Scientist: The target is a Fic family protein from Francisella orientalis: MLEIRNAIKVYDTFNTLNYKSEEDFIKTHLLLMTGLVDEIGCYRSGSVDVMFGSDVIHVAPLSKKLPHLMSDLFNWISNIDEHPLISSCIFHYEFEFIHPFADGNGRMGRLWQSLILS

The starting design is a 79-residue minibinder: QPEKSADEILEEFDEMEDYIDFVTVVPVGEPDPDGATIYILGVIVESPDGYRLFYITLEREYDDDSLSFHLVALKEVSR

Predicted structure:
């Protein structure tokens, strides 16, 4: 299954990834989602709603805001002096709130949280 | 059981860090659509020995392109 094969490739590179690097983050999305969806390795150009079950929790930020919001998030994680449990949970939640990819945000959030905790 | 302090919880986490399989984060309660200042995260930590549940209460600030968070409380929920 292509999804599993992509995940294995990402897992094989885990020790080379820098969790503070937005570049590594975007490249990882490309690897993880290659062949599964069209808009990969880049932030979304359209609007999305963040869902809990069938309920819309919030409307994610406009796509024009994404470069700034994600840069701020990565600046924050790069400079924070906080326990990894706390910082990884904050990163995970903030990333999901921003919802910067067209697809694969759930998988990326879980993967990056694991990277921060490693 | 006695309620553990945030520092005690974090020390225990440091001791078990190598045994953790997954950490799941869910919002608890409704986020403020106008940029909430205080919110709570539910945290599920899974290991081969079972799972542990925590609430993290945070104060979020976004001021002049500077993002910061302040830990208000960290509590473990008994199983």
């Amino acid at each position: 299954m292509l999804e599993i094969r992509n995940a294995i490739k990402v897992y094989d590179t885990f020790n080379t990834l820098n969790y503070k690097s937005e570049e590594d983050f975007i490249k990882t999305h490309l690897l993880l989602m290659t062949g599964l969806v069209d808009e990969i390795g880049c932030y979304r150009s359209g609007s999305v709603d963040v869902m809990f079950g069938s309920d819309v929790i919030h409307v994610a930020p406009l796509s024009k805001k994404l470069p700034h919001l994600m840069s701020d998030l990565f600046n924050w994680i790069s400079n924070i002096d906080e326990h990894p449990l706390i910082s990884s949970c904050i990163f995970h939640y903030e990333f999901e709130f921003i919802h910067p990819f067209a697809d694969g945000n759930g998988r990326m959030g879980r993967l990056w949280q694991s990277l921060i905790l490693s | 059981q006695p309620e553990k302090s945030a520092d005690e919880i974090l020390e225990e986490f440091d001791e078990m860090e190598d045994y953790i399989d997954f950490v799941t984060v869910v919002p608890v309660g409704e986020p403020d659509p106008d940029g909430a200042t205080i919110y709570i995260l539910g945290v599920i930590v899974e290991s081969p020995d079972g799972y542990r549940l925590f609430y993290i209460t945070l104060e979020r600030e976004y001021d002049d392109d500077s993002l910061s968070f302040h830990l208000v409380a960290l509590k473990e929920v008994s199983r």

Where do they meet?

Colleague: The binder's first helix sets Leu10 and Phe13 beside target His83. Its four strands cover a helical target surface that includes Trp76, Ile86, Cys89, Ile90 and Tyr93, while binder Arg60 pairs with target Glu94. All structures and outcomes here are computed, and none is confirmed by experiment.

Scientist: What happens in a binder mutant with phenylalanine 13 to aspartate, aspartate 14 to alanine and leucine 71 to glycine?

Colleague: The modelled interaction gets weaker, with no reliable placement. Aspartate probably cannot replace the ring against target His83, Leu85 and Leu117, and alanine's side chain cannot hydrogen-bond to His83.

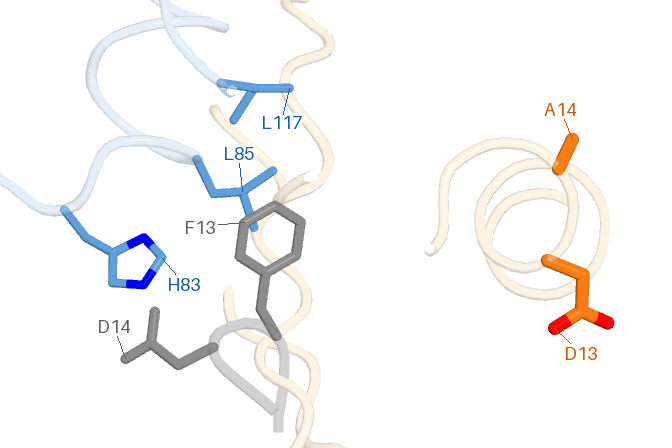
Phenylalanine 13 to aspartate and aspartate 14 to alanine on the earlier pose, with old side chains gray, new ones orange, and target His83, Leu85 and Leu117 blue. The close-ups each come from a single predicted structure, whose polar contacts are dashed; a bond that most other predictions lack is treated as absent in the text.

Scientist: And leucine 10 to glycine, proline 31 to methionine and tyrosine 62 to histidine?

Colleague: These are expected to reduce affinity greatly. The pose is uncertain, but glycine removes the side chain against target His83 and Ile86, and histidine may miss tyrosine's hydrogen bond to target Asp72.

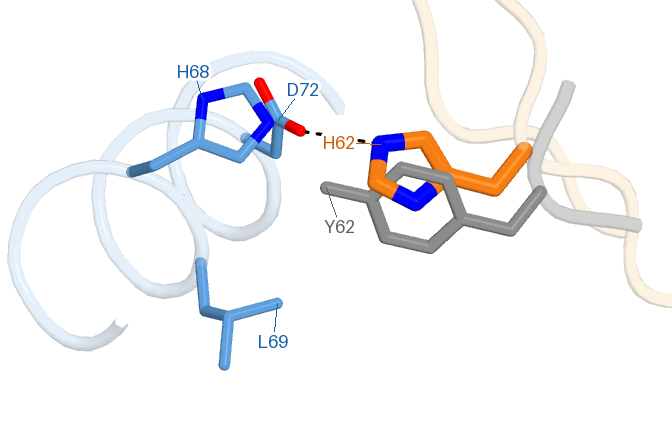
Tyrosine 62 to histidine, near target His68, Leu69 and Asp72.

Scientist: What about isoleucine 56 to valine, aspartate 65 to glutamine and phenylalanine 69 to methionine?

Colleague: Predicted binding weakens. Binder Ile56 originally meets target Ile86 and Cys89, and Phe69 meets target Trp76, Ile90 and Glu94. That packing may loosen, though there is no dependable pose to check.

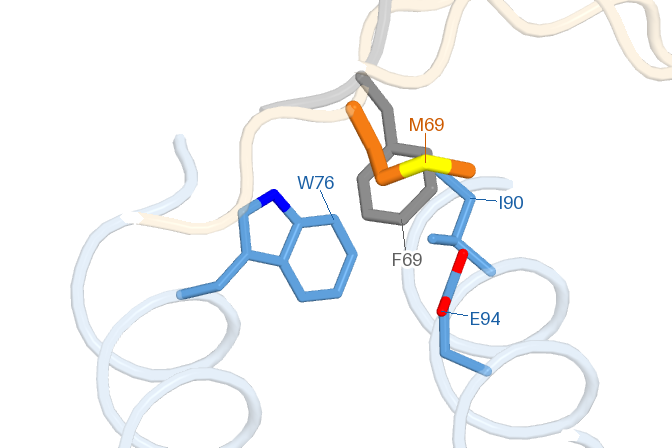
Phenylalanine 69 to methionine, near target Trp76, Ile90 and Glu94.

Scientist: Leucine 10 to asparagine, leucine 67 to methionine and serine 68 to threonine?

Colleague: The modelled interaction gets much weaker, and its geometry is unclear. Polar asparagine plausibly suits target Ile86 poorly, while methionine may disturb packing against target Leu73 and Trp76.

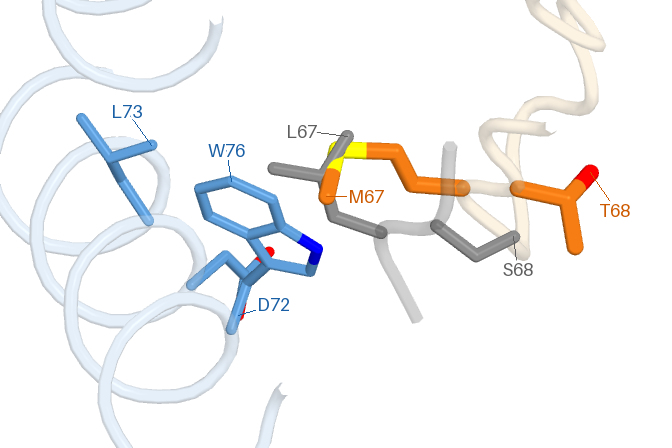
Leucine 67 to methionine and serine 68 to threonine on the earlier pose, with target Asp72, Leu73 and Trp76.

Scientist: How about leucine 10 to methionine, valine 23 to alanine and arginine 60 to leucine?

Colleague: Expected affinity falls sharply. No trustworthy pose emerges, but leucine cannot keep the salt bridge to target Glu94, and alanine offers less bulk toward target Gln113 and Leu117.

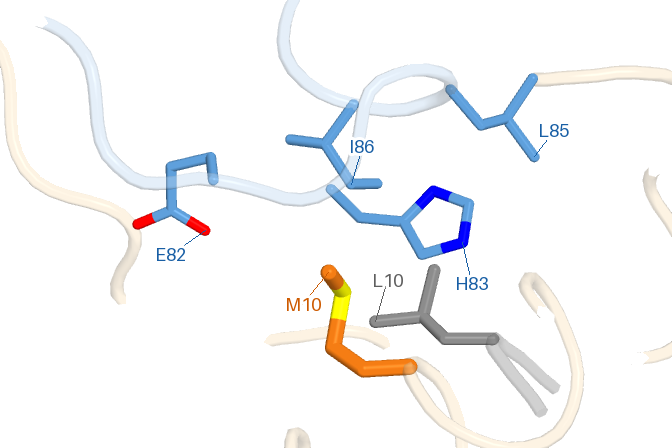
Leucine 10 to methionine, near target Glu82, His83, Leu85 and Ile86.

Scientist: Leucine 10 to glutamate, aspartate 14 to glycine and leucine 67 to valine?

Colleague: This mutant is also predicted to bind far more weakly, with its placement unresolved. A charge beside target Ile86 is probably costly, and glycine gives up the side-chain bond to target His83 and may loosen the helix.

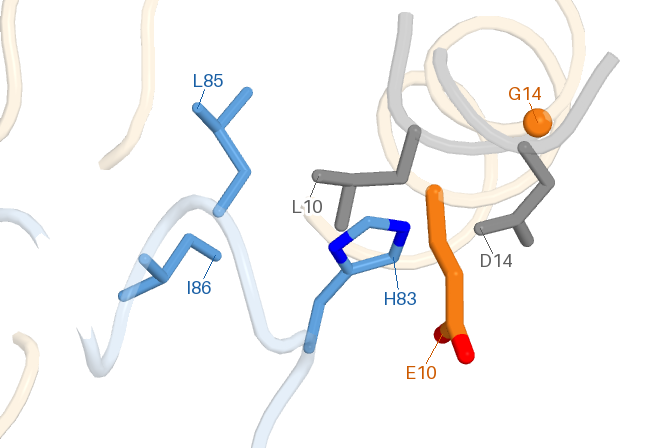
Leucine 10 to glutamate and aspartate 14 to glycine, near target His83, Leu85 and Ile86.

Scientist: What of aspartate 7 to glutamate, phenylalanine 22 to lysine and phenylalanine 69 to leucine?

Colleague: Predicted affinity is about the same, so the starting design remains the current lead. The first two positions make no lasting contact, and leucine still reaches target Trp76, Ile90 and Glu94.

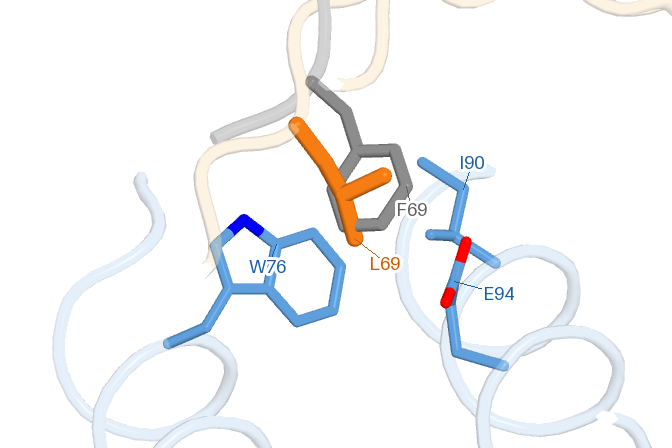
Phenylalanine 69 to leucine, beside target Trp76, Ile90 and Glu94.

Scientist: Valine 25 to threonine, arginine 60 to tyrosine and leucine 67 to methionine?

Colleague: These swaps are expected to reduce affinity. Threonine adds a hydrogen bond to target Gln113, but the salt bridge to target Glu94 becomes a hydrogen bond, and methionine loses target Leu73. Those losses may outweigh the gain.

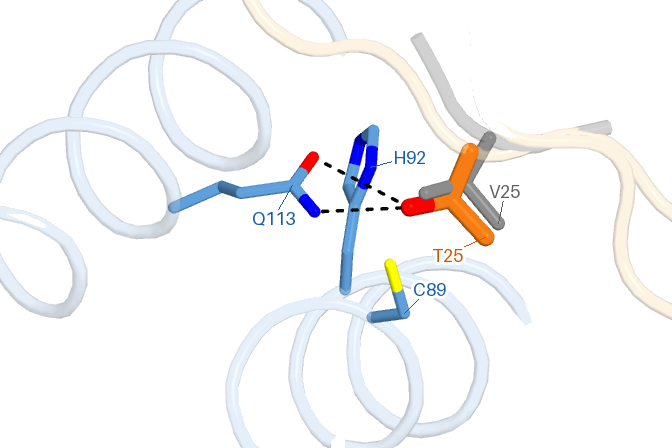
Valine 25 to threonine, near target Cys89, His92 and Gln113.

Scientist: And valine 23 to isoleucine, valine 45 to isoleucine and valine 72 to isoleucine?

Colleague: The modelled interaction gets stronger, making this the current lead. Binder Ile23 keeps target Gln113 and Leu117, Ile45 grazes target Leu85, and Ile72 has no consistent partner. These small contact changes do not clearly explain the gain.

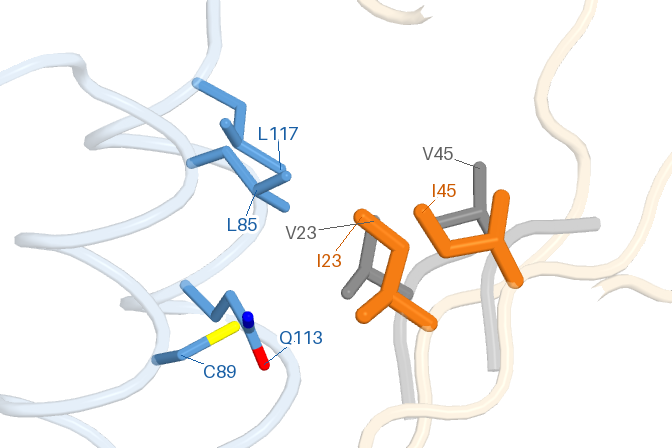
Valine 23 to isoleucine and valine 45 to isoleucine, near target Leu85, Cys89, Gln113 and Leu117.

Scientist: Phenylalanine 13 to leucine, valine 25 to isoleucine and tyrosine 62 to glutamate?

Colleague: Predicted binding is much weaker than the current lead's. Leucine loses target His83 and Leu117, while glutamate puts a negative charge near target Asp72, probably repelling it. Isoleucine keeps valine's contacts.

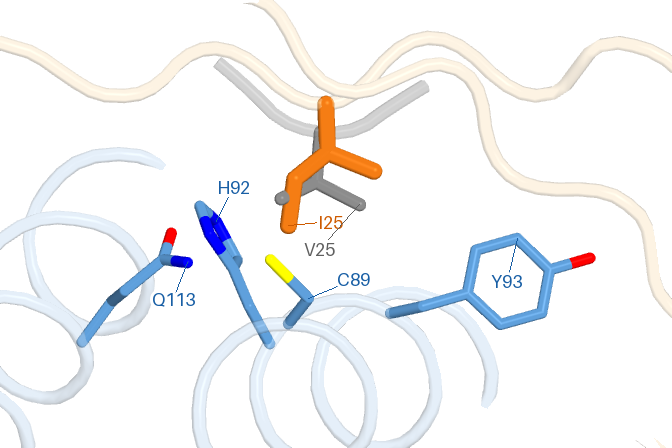
Valine 25 to isoleucine, near target Cys89, His92, Tyr93 and Gln113.

Scientist: What about aspartate 14 to asparagine, phenylalanine 22 to glutamine and leucine 58 to valine?

Colleague: Together they are expected to enhance affinity greatly, and this mutant becomes the current lead. Asparagine keeps the hydrogen bond to target His83, valine stays against target Ile90, and glutamine has no stable contact. Elsewhere, binder Pro31, Tyr39 and Leu41 gain contacts with target Ile57, Glu94 and Cys89, respectively, and binder Asp65 no longer sits near the like-charged target Asp72. The fit may improve overall, but no single swap can take credit.

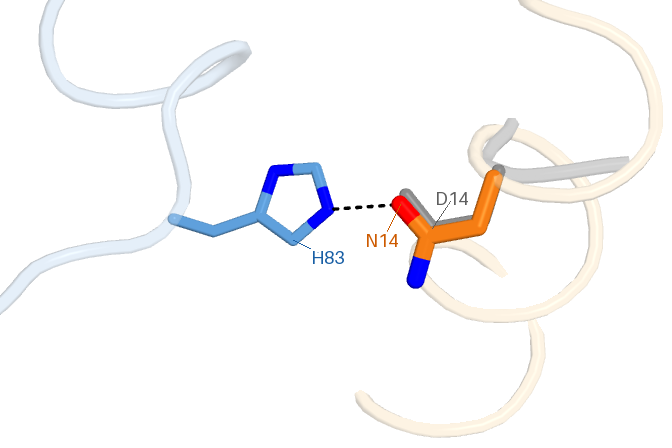
Aspartate 14 to asparagine, beside target His83.

Scientist: Phenylalanine 13 to asparagine, proline 27 to valine and phenylalanine 69 to proline?

Colleague: The modelled interaction weakens sharply. Asparagine loses target His83 and Leu117, and valine loses target Phe52. The new proline keeps its predecessor's partners but may strain the strand.

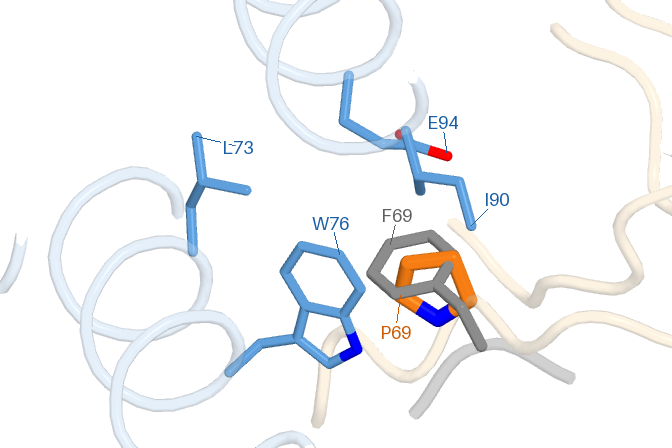
Phenylalanine 69 to proline, near target Leu73, Trp76, Ile90 and Glu94.

Scientist: How about glycine 35 to aspartate, glutamate 61 to tyrosine and phenylalanine 69 to lysine?

Colleague: Expected affinity hardly moves, and the current lead stays. Lysine lies against target Trp76, Ile90 and Glu94, presumably using its hydrocarbon stem. The other new residues have no regular target partner.

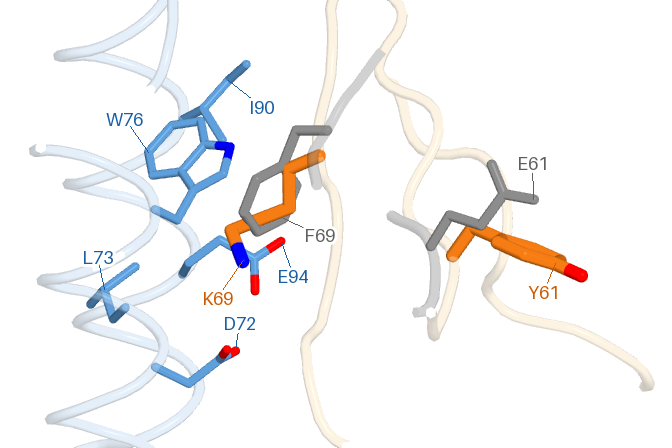
Phenylalanine 69 to lysine and glutamate 61 to tyrosine, with target Asp72, Trp76, Ile90 and Glu94.

Scientist: Phenylalanine 13 to serine, leucine 67 to glutamate and serine 68 to lysine?

Colleague: That combination is expected to reduce affinity. Serine only brushes target Leu85, giving up the ring's broad packing, and glutamate loses leucine's contact with target Asp72, perhaps through repulsion.

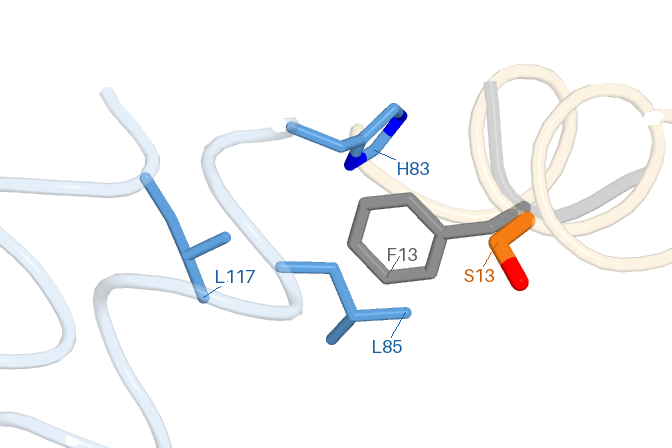
Phenylalanine 13 to serine, near target His83, Leu85 and Leu117.

Scientist: And leucine 10 to valine, isoleucine 23 to glutamine and leucine 41 to valine?

Colleague: Predicted affinity drops steeply. Binder Val10 loses target Ile86, and Val41 loses target Cys89. Both remain hydrophobic, which suggests that reach matters too.

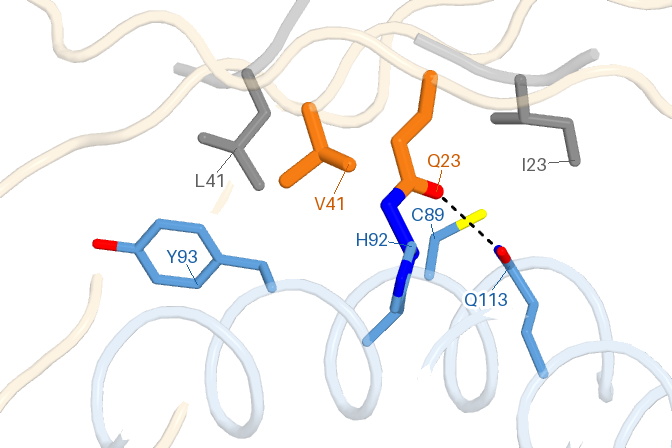
Isoleucine 23 to glutamine and leucine 41 to valine, with the old binder overlaid on the new pose, near target Cys89, His92, Tyr93 and Gln113.

Scientist: Phenylalanine 13 to tyrosine, leucine 41 to tyrosine and arginine 60 to tyrosine?

Colleague: The modelled interaction becomes far weaker, without a credible pose. Tyrosine cannot form arginine's salt bridge to target Glu94, and the added bulk may crowd target Leu85 or Cys89.

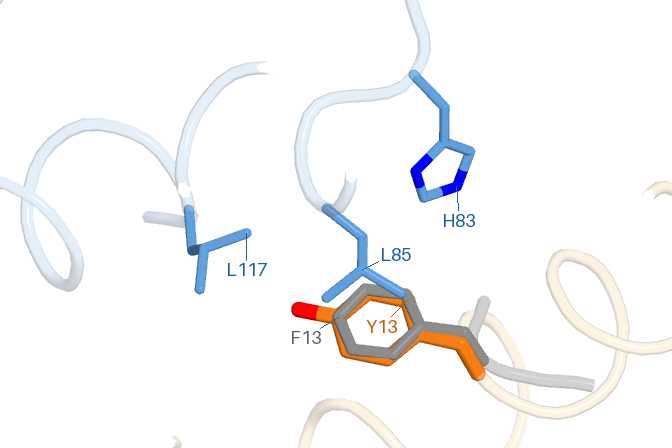
Phenylalanine 13 to tyrosine, near target His83, Leu85 and Leu117.

Scientist: What of proline 31 to valine, phenylalanine 69 to methionine and isoleucine 72 to valine?

Colleague: Predicted binding is essentially unchanged, so these are not kept. Binder Val31 loses target Ile57, while methionine retains target Trp76, Ile90 and Glu94. The earlier loss with this methionine may therefore reflect its companion swaps or the different background.

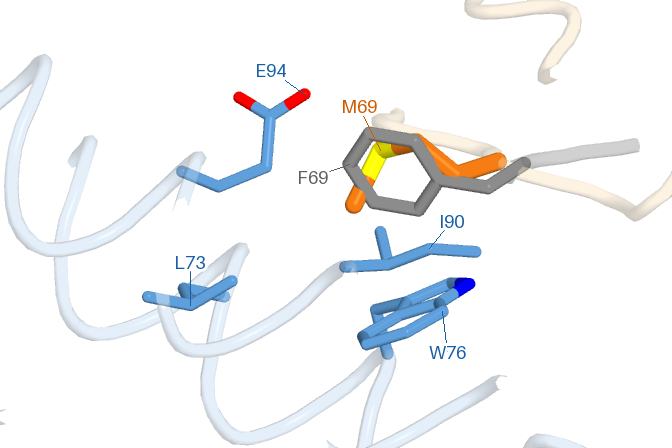
Phenylalanine 69 to methionine, beside target Leu73, Trp76, Ile90 and Glu94.

Scientist: Leucine 10 to lysine, phenylalanine 13 to leucine and leucine 41 to phenylalanine?

Colleague: A large reduction in affinity is expected. Lysine gains a salt bridge to target Glu82 and phenylalanine adds target Ile90, but binder Leu13 loses target His83 and Leu117, and binder Ile56 loses target Ile86 and Cys89. The new contacts apparently cannot compensate.

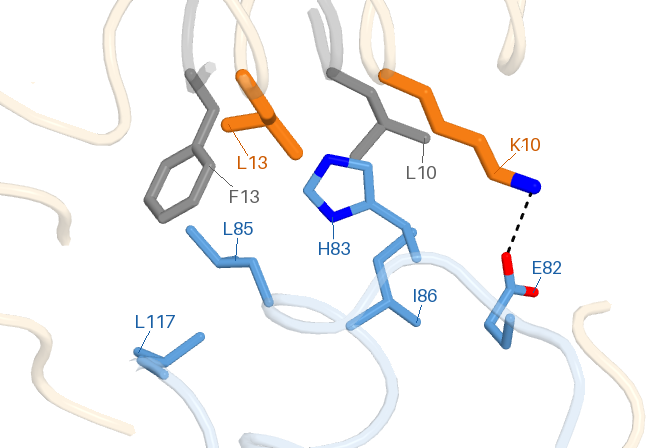
Leucine 10 to lysine and phenylalanine 13 to leucine, near target Glu82, His83, Leu85, Ile86 and Leu117.

Scientist: Which design comes out best?

Colleague: The one carrying Asn14, Gln22, Ile23, Ile45, Val58 and Ile72, predicted to bind far more strongly than the start: QPEKSADEILEEFNEMEDYIDQITVVPVGEPDPDGATIYILGVIIESPDGYRLFYITVEREYDDDSLSFHLIALKEVSR

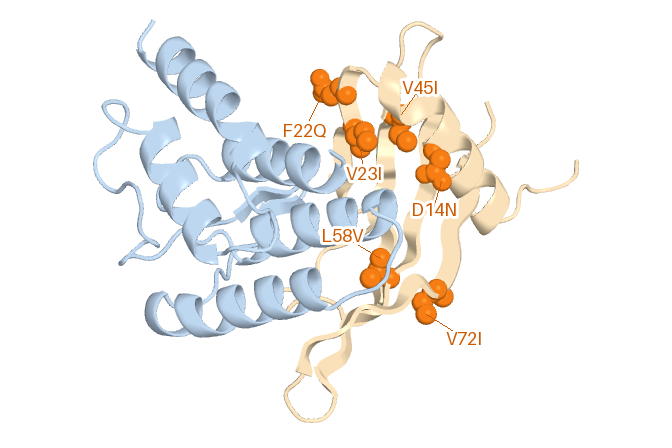
The final complex, with the target pale blue, the binder pale orange and side chains that differ from the start as orange spheres.

Scientist: So what does this target want from a binder?

Colleague: The predictions favor well-fitted hydrophobic side chains: binder Leu10 against target His83 and Ile86, Phe13 against target His83, Leu85 and Leu117, and Leu41 against target Cys89 and Tyr93. Around these, they favor polar partners: binder Asn14 for target His83, Tyr39 and Arg60 for target Glu94, and Tyr62 for target Asp72. Binder position 69 seems more tolerant, accepting leucine, methionine or lysine against target Trp76 and Ile90.

They disfavor shrinking binder positions 10 and 13 or making them polar, resizing Leu41, removing Arg60's charge, and placing acids near target Asp72. Because every mutant combines swaps, each of these preferences remains an inference.